The target is RNA polymerase subunit sigma-70 from Bacteroidota.

Target sequence: MLLTEPEIIKKAAAGDRSAFRMLVETHQRFVYTVAFRVLNNTNDAEDATQETFIRLWKNLPRYKAEIKLSTWLYRIVTNICLDLLKSAHYKRNRMTLDIVKQTNEIHARSADGIMQLHDLTKAVEEAAAQLPHVQKIIFVLRDLQGLSPEEVSSVLETSEKKIKSNLYHARIAIGKYLKQHYQVQNLTEL

Starting minibinder sequence: MRKLSKIEKILLAIDLGHDFLDDEEFMDLDFDDESIKKAIKKAIKKNPKLKKEYEDFLEDDDD

Modelled complex:
Amino acid sequence: MLLTEPEIIKKAAAGDRSAFRMLVETHQRFVYTVAFRVLNNTNDAEDATQETFIRLWKNLPRYKAEIKLSTWLYRIVTNICLDLLKSAHYKRNRMTLDIVKQTNEIHARSADGIMQLHDLTKAVEEAAAQLPHVQKIIFVLRDLQGLSPEEVSSVLETSEKKIKSNLYHARIAIGKYLKQHYQVQNLTEL
Amino acid sequence: MRKLSKIEKILLAIDLGHDFLDDEEFMDLDFDDESIKKAIKKAIKKNPKLKKEYEDFLEDDDD
């Protein structure tokens, strides 16, 4: 018999480790995806993903169904990522290595000059890596993950007005970066 | 009917917002299909030469 997600959450909140493992298996991919899009580093994203589920386990008995589990997971992973990005050690060690590597890979194009969807995705992610931390997180949640302004407001506990303003600046900066990096006047040329 | 990937919608919306919408309109632009279609129609109204470039994105979704 298949359990519903609310039933699985209830069992996990009561300490059932097999039920919790099912929650991890269902959600780990999107948590990792968010972490990687924010951190731009495989090892840091794996660590943030693991820490996210450790914190979920500890707090799951307090879970209330009025808030979706995915919203809780977004809150946890984005807070972990933001704290890591703000550390002086991460700024010094991570930005130089990953950005240089991504830039070199993006210069490679197919024989006909048309970027494949995979390469286009990596180009947008590289451009987002140049953003101030809050703008990057808002762009990732709104545009890459598809959360509504209301959902992002709940995740980041900030006003929709601030979300819209930060997203506006993020989109302009991404467009400028891509147009300069690929020497195009319009992004549809890519 | 041509369907756009999420990344292609983002890039299209950025171009439309930067080149054809004022700052207030761009600030409010969402990446859902209806918002993008509305922005395209507005851009064509301001510059009819764009119709050839963007008309494929305005086709009916239910074909």
């Amino acid at each position: 018999m298949l359990l519903t997600e609310p039933e699985i959450i209830k069992k996990a909140a009561a300490g059932d480790r097999s039920a919790f493992r099912m929650l991890v298996e269902t959600h780990q991919r999107f948590v990792y995806t968010v972490a990687f899009r924010v951190l731009n580093n495989t090892n840091d994203a794996e660590d943030a993903t693991q820490e996210t589920f450790i914190r979920l386990w500890k707090n799951l008995p307090r879970y209330k169904a009025e808030i979706k589990l995915s919203t809780w997971l977004y809150r946890i992973v984005t807070n972990i990522c933001l704290d890591l990005l703000k550390s002086a050690h991460y700024k010094r060690n991570r930005m130089t290595l990953d950005i240089v590597k991504q830039t070199n890979e993006i210069h490679a194009r197919s024989a006909d000059g048309i970027m494949q969807l995979h390469d286009l995705t990596k180009a947008v992610e590289e451009a987002a890596a140049q953003l101030p931390h809050v703008q990057k997180i808002i762009f990732v949640l709104r545009d890459l993950q598809g959360l509504s302004p209301e959902e992002v407001s709940s995740v980041l506990e900030t006003s929709e007005k601030k979300i819209k303003s930060n997203l506006y600046h993020a989109r302009i900066a991404i467009g400028k970066y891509l147009k300069q990096h690929y020497q195009v006047q319009n992004l549809t040329e890519l | 009917m041509r369907k756009l990937s999420k990344i292609e919608k983002i890039l299209l919306a950025i171009d439309l917002g930067h080149d054809f919408l004022d700052d207030e309109e761009f600030m409010d632009l969402d990446f859902d299909d209806e918002s993008i279609k509305k922005a395209i129609k507005k851009a064509i109204k301001k510059n009819p030469k764009l119709k050839k470039e963007y008309e494929d994105f305005l086709e009916d979704d239910d074909d």

All structures and changes in binding described here are computed predictions, not measurements.

From what the model says, Glu8Gln/Ile14Leu likely enhances binding. In the binder's first helix, Glu8 only grazes target Leu120, whereas the neutral Gln8 rests against target Leu117. Leu14 keeps isoleucine's partners, target Arg171 and Leu187, with a differently branched side chain. Either removing a charge beside leucines or reshaping position 14 could account for the gain. This candidate becomes the reference, the design on which further substitutions are made.

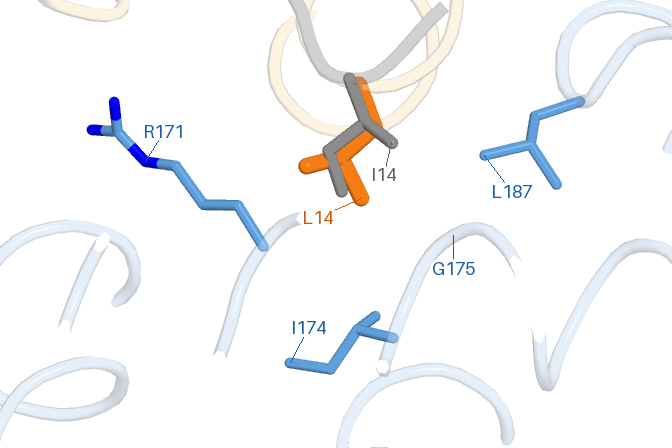
Ile14Leu near target Arg171, Ile174 and Leu187, with the old side chain in gray, the new one in orange and target residues in blue. Here and below, any dashes link polar atoms that lie close in one sampled model; the text goes by what most predictions agree on, which may be fewer bonds.

Glu53Lys pushes predicted binding upward. Glu53, in the binder's fourth helix, has no steady partner, while Lys53 lies against target Asn186 and hydrogen bonds to it. Lysine's reach and its ability to donate a hydrogen bond plausibly explain the benefit, which here belongs to a single substitution. Lys53 is carried forward.

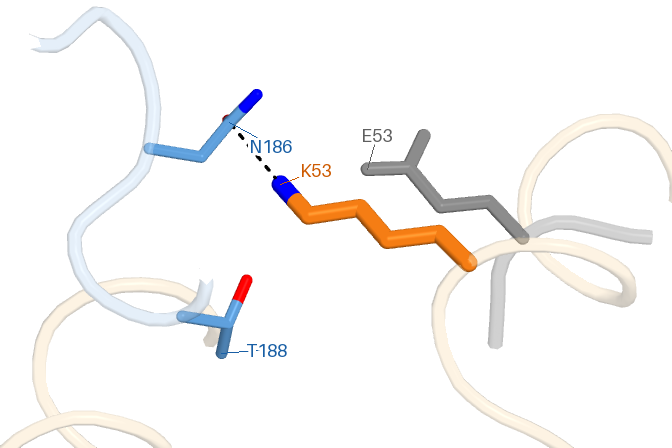
Glu53Lys with target Asn186 and Thr188.

The next candidate carries Leu11Ala/Asp15Met/Asp23Lys/Asp56Ser and is predicted to bind more strongly than the reference. The binder shifts, and its position 15 trades hydrogen bonds with target Leu187 and Thr188 for methionine packing against Leu178. Binder Ala11 still touches target Leu120, Lys23 meets target Tyr168 without the former hydrogen bond, and position 56 stays out of contact. Nonpolar packing may repay the lost polar bonds, though no substitution is isolated. All four enter the reference.

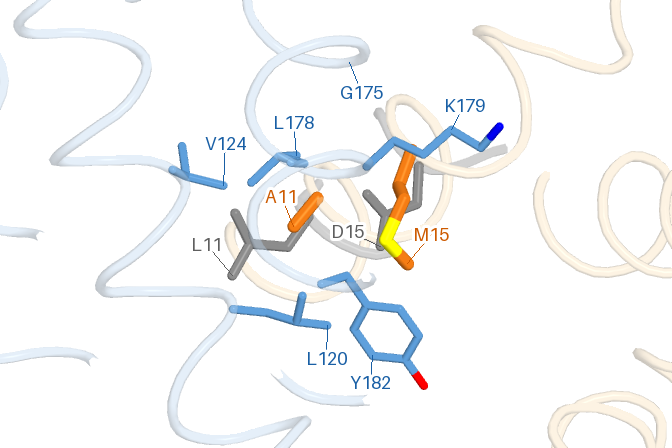
Asp15Met and Leu11Ala near target Leu120, Val124 and Leu178, with the old binder laid onto the new pose.

In the Lys23Tyr/Met27Tyr/Phe31His/Phe57Ile variant, the binder's modelled hold on the target is weaker. In its second helix, Tyr23 spans target Lys164 and Tyr168, while Tyr27 exchanges methionine's contact with target Tyr168 for Leu167. Binder His31 stays beside target Asp143, and Ile57 loses a marginal contact. Two new rings may fit this surface less well than flexible chains, but the contacts give no clear cause. The reference stands.

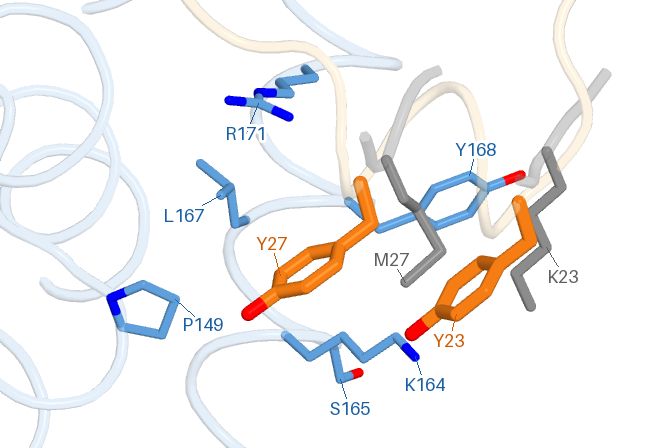
Met27Tyr and Lys23Tyr with target Lys164, Leu167, Tyr168 and Arg171.

Variant Lys6Ser/Gln8Glu/Met15His/Leu29Ile behaves in the model as a severely compromised binder. It cannot be placed reliably on the target, so its contacts are unknown. In the reference, binder Gln8 bonds to the backbone of target Leu117 and Met15 leans on target Leu178, while positions 6 and 29 are peripheral. Losing glutamine's hydrogen bond donor or methionine's nonpolar chain is a possible cause. The candidate is set aside.

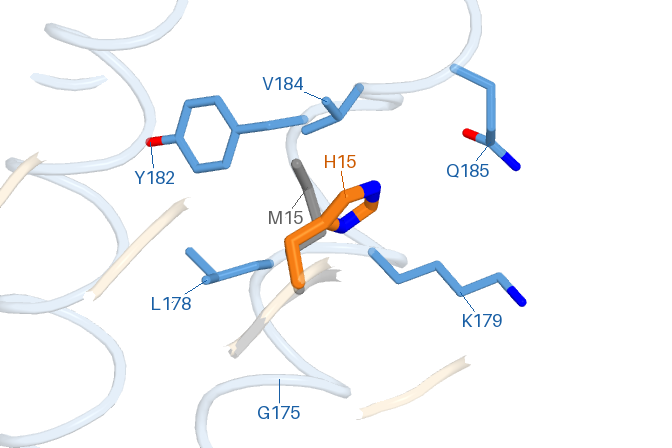
Met15His with target Gly175, Leu178, Lys179 and Tyr182.

Within the binder, the Lys6Tyr/Ile10Leu/Phe26Leu/Asn47Asp change increases predicted affinity. Binder Tyr6 gains a hydrogen bond to the backbone of target Asp143, and Leu10 reaches target Val124 in place of Leu144 while keeping Phe139 and Asp143. Binder Leu26 preserves phenylalanine's contacts with target Tyr168, Arg171 and Ile172, suggesting that a ring is unnecessary there. Asp47, in a binder loop, has no steady partner. The four are carried forward together.

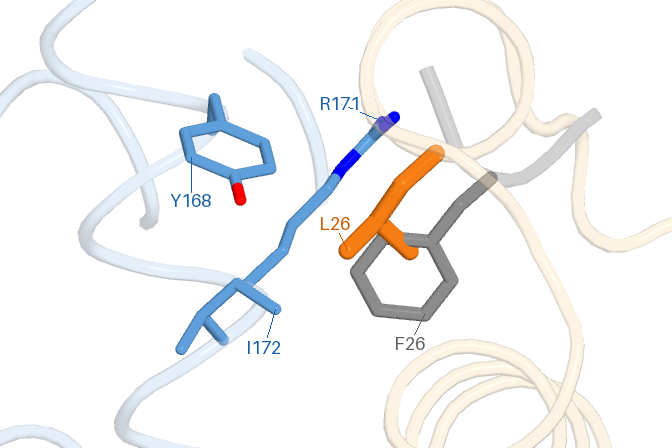
Phe26Leu with target Tyr168, Arg171 and Ile172.

According to the model, Asp60Ser likely has little or no effect on binding. Neither side chain at this position in the binder's fourth helix steadily engages the target, which fits the indifference to losing a charge. The reference keeps Asp60.

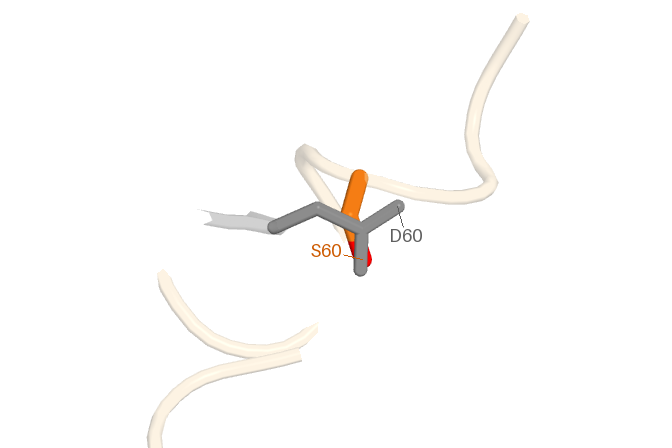
Asp60Ser, with no target residue close enough to be drawn.

Leu4Tyr/Leu12Trp/Leu26Glu/Phe57Arg pushes computed binding sharply downward. Binder Glu26 loses all of leucine's contacts with target Tyr168, Arg171 and Ile172, and Arg57 only brushes the target's tail, where phenylalanine packs. The binder moves, with Tyr4 meeting target Thr121 and Trp12 spreading from target Leu120 to Leu187. These added contacts do not compensate, perhaps because a carboxylate is costly to bury in the site that Leu26 fills. Nothing is retained.

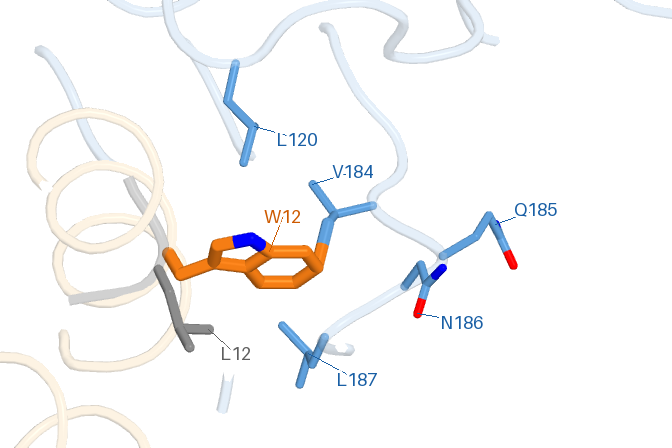
Leu12Trp with target Leu120, Val184, Asn186 and Leu187.

With Leu10Ala/Leu14Phe/Met27Asn/Ser56Asn, the candidate is expected to bind far more weakly than the reference. Binder Ala10 no longer reaches target Val124, Phe139 or Asp143, although the larger Phe14 picks up the latter two. Binder Asn27 keeps target Tyr168 but gives up Lys164 and a backbone hydrogen bond to Arg171; Asn56 is out of contact. Bulk at position 14 apparently cannot make up for packing removed elsewhere. The reference is unchanged.

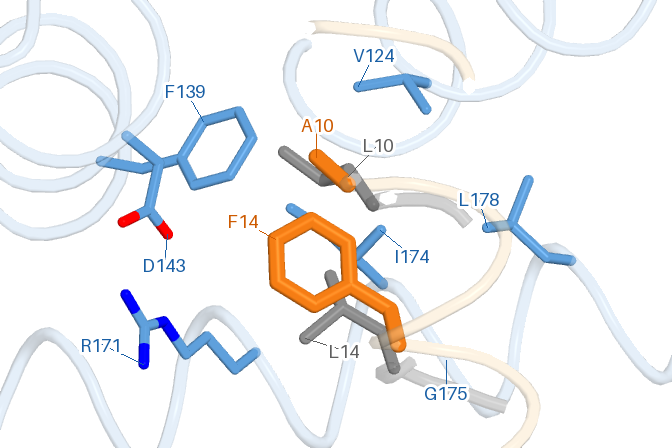
Leu14Phe and Leu10Ala with target Val124, Phe139, Asp143, Arg171 and Ile174.

In the Ala13Gly/Asp22Ser/Phe57Val/Asp60Ser variant, the binder's predicted hold is stronger. Its positions 13, 22 and 60 make no lasting target contact, and Val57 keeps only target Thr188, releasing Val184 and Leu187. Binder Ala11 and Met15 now meet that leucine. The target's tail may settle better against the first helix, but the direct contacts do not explain the gain, and Asp60Ser alone is about neutral. This candidate becomes the reference.

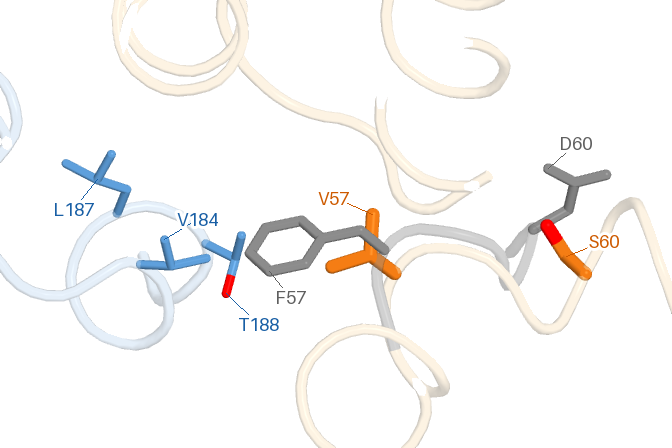
Phe57Val and Asp60Ser with target Val184, Leu187 and Thr188.

Variant Ile7Asn/Leu10Met/Leu14Ala/Val57Phe is modelled as a much poorer binder. Binder Ile7 nestles among target Leu120, Thr121 and Val124, whereas the polar Asn7 hardly reaches the surface. Ala14 likewise surrenders leucine's packing against target Phe139, Arg171 and Ile174. Binder Met10 still finds target Phe139, and Phe57 only skims target Thr188. Thinning the first helix's hydrophobic face is the likeliest cause, and the reference stays.

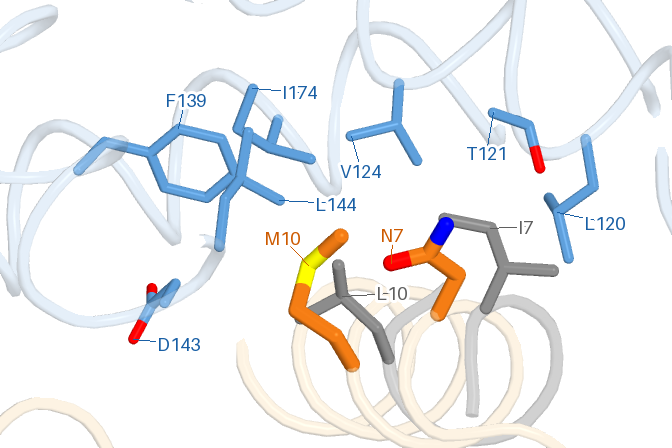
Leu10Met and Ile7Asn with target Leu120, Thr121, Val124 and Phe139.

Within the binder, the Arg2Gly/Leu10Ile/Leu26Asp/Lys53His change greatly decreases computed affinity. In a shifted pose, binder Asp26 leaves target Tyr168, Arg171 and Ile172 and forms a salt bridge with Arg142. Gly2 loses a hydrogen bond to the backbone of target Thr188, Ile10 retains only target Phe139, and His53 gains contacts around target Met115. As with glutamate, an acid at position 26 accompanies loss of leucine's site, which new polar bonds seem unable to offset. The candidate is dropped.

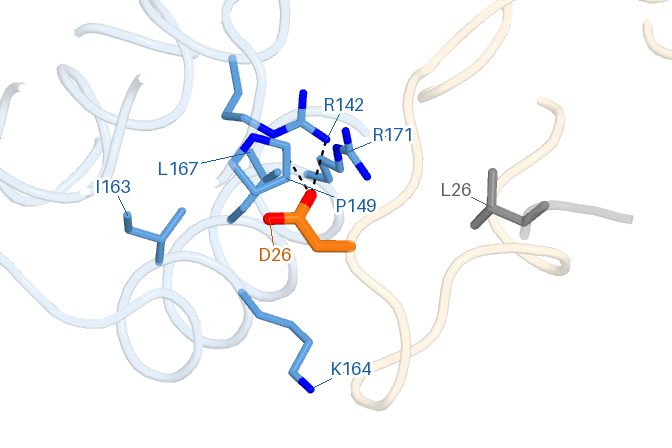
Leu26Asp near target Arg142, Pro149, Lys164 and Arg171, with the old binder laid onto the new pose.

From what the model says, Ile7Arg/Leu10Ala/Leu14Val/Asp19Val likely diminishes binding by a wide margin. The binder shifts, and its Arg7 pairs with target Glu125 but also approaches the like charge of target Arg37. The smaller Ala10 and Val14 both lose target Phe139, and Val19 cannot keep aspartate's salt bridge to target Lys179. Repulsion, reduced packing and the missing ion pair could all contribute. None of the substitutions is kept.

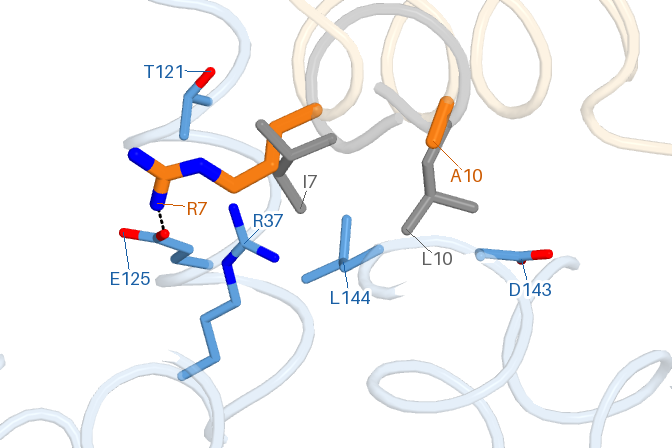
Ile7Arg and Leu10Ala near target Arg37, Thr121, Glu125 and Asp143, with the old binder laid onto the new pose.

Leu14Val/Lys23Arg/Leu26Tyr/Leu29Met pushes predicted binding downward. Binder Arg23 and Met29 preserve the existing contacts, and Tyr26 even adds hydrogen bonds to the backbone of target Arg171 and Ile172. Binder Val14, however, loses target Phe139 and Ile174. Its shorter side chain is a reasonable suspect, although its effect cannot be separated from the others. The reference remains.

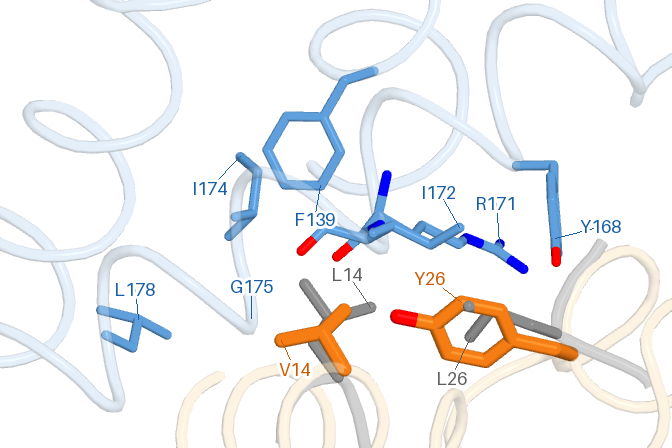
Leu26Tyr and Leu14Val with target Phe139, Tyr168, Arg171, Ile172 and Ile174.

The candidate bearing Leu16Ile/Phe20Tyr is predicted to bind about as strongly as the reference. Both positions lie in the binder's first helix, yet neither has a steady target partner before or after these conservative substitutions. They appear tolerated but are not adopted.

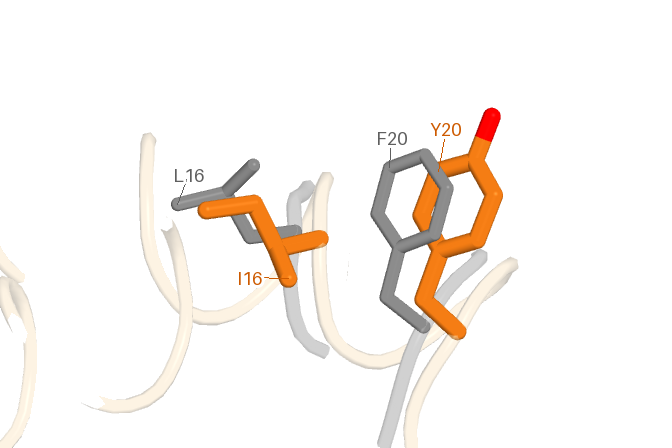
Leu16Ile and Phe20Tyr, with no target residue near enough to be drawn.

In the Gln8Glu/Leu14Val/Met15Phe/Leu29Gly variant, the binder's computed hold is weaker. Binder Glu8 lacks glutamine's hydrogen bond to the backbone of target Leu187, and Val14 again loses target Phe139. Phe15 adds target Val184, while Gly29 keeps its backbone bond to target Arg171, which needs no side chain. The pose shifts and binder Ile7 parts from target Leu120 and Val124, so losses along the first helix may outweigh the local gains. The reference is retained.

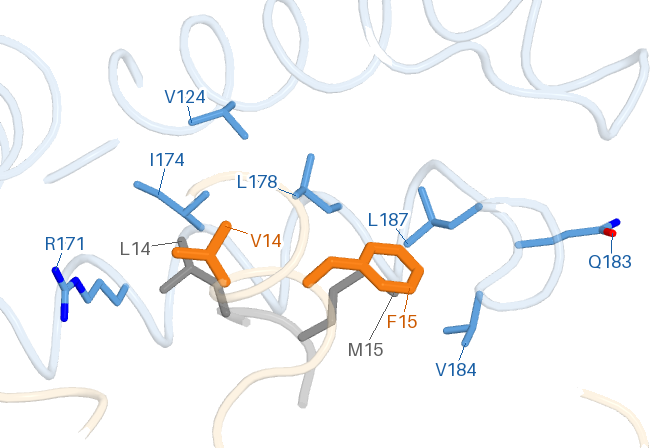
Met15Phe and Leu14Val with target Arg171, Ile174, Leu178, Val184 and Leu187.

Variant Leu12Ile/His18Pro behaves in the prediction as roughly equivalent to the reference. Binder Ile12 settles against target Leu187, while Pro18 keeps target Ile172 but loses Gly175, Lys176 and Lys179. Proline also removes a backbone hydrogen bond donor from the helix. The effects may cancel, or histidine's contacts may contribute little. Neither substitution is carried forward.

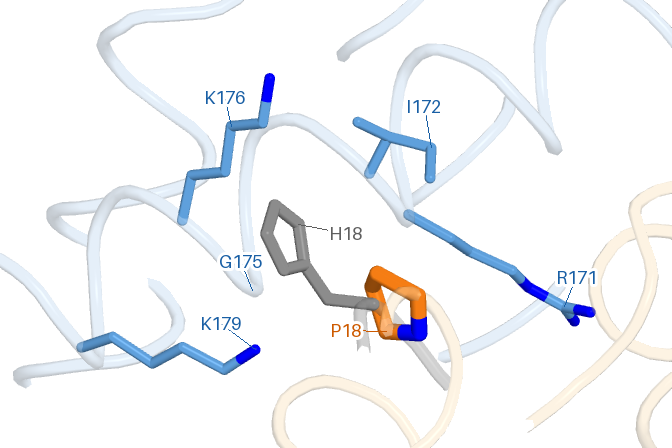
His18Pro with target Ile172, Gly175, Lys176 and Lys179.

The best design overall is the reference established by Ala13Gly/Asp22Ser/Phe57Val/Asp60Ser, which includes every substitution retained before it. Its interface is confidently modelled, and it is predicted to bind far better than the starting design.

Final sequence: MRKLSYIQKLALGLMLGHDFLSKEELMDLDFDDESIKKAIKKAIKKDPKLKKKYESVLESDDD

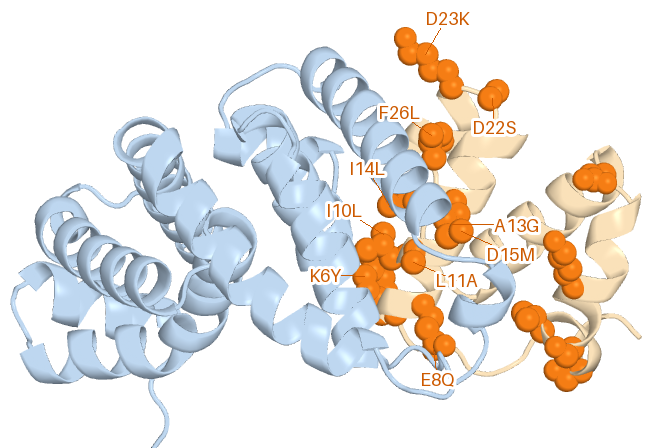
The whole final complex, with the target in pale blue, the binder in pale orange and side chains that differ from the start as orange spheres.

The predictions favor a binder whose first helix presents a closely fitted aliphatic face: Ile7 against target Leu120, Thr121 and Val124; Leu10 and Leu14 around target Phe139; and a small Ala11 with a flexible Met15 toward target Leu120, Leu178 and Leu187. From the second helix, they favor nonpolar Leu26 and Met27 against target Tyr168, with the binder's backbone accepting hydrogen bonds from target Arg171. Around this core, binder Tyr6 and Gln8 bond to the target's backbone, and Asp19 and Asp28 pair with target Lys179 and Lys164. Lysine at binder position 53 is the only gain shown in isolation, although its bond to target Asn186 does not persist in the final model.

The predictions disfavor candidates with a polar or charged residue at binder position 7, alanine at 10, alanine or valine at 14, or an acid at 8 or 26, though each of these lessons is inferred from combined substitutions. Extra hydrogen bonds, salt bridges and aromatic bulk do not rescue predicted binding when the nonpolar packing at positions 7, 10, 14 or 26 is given up.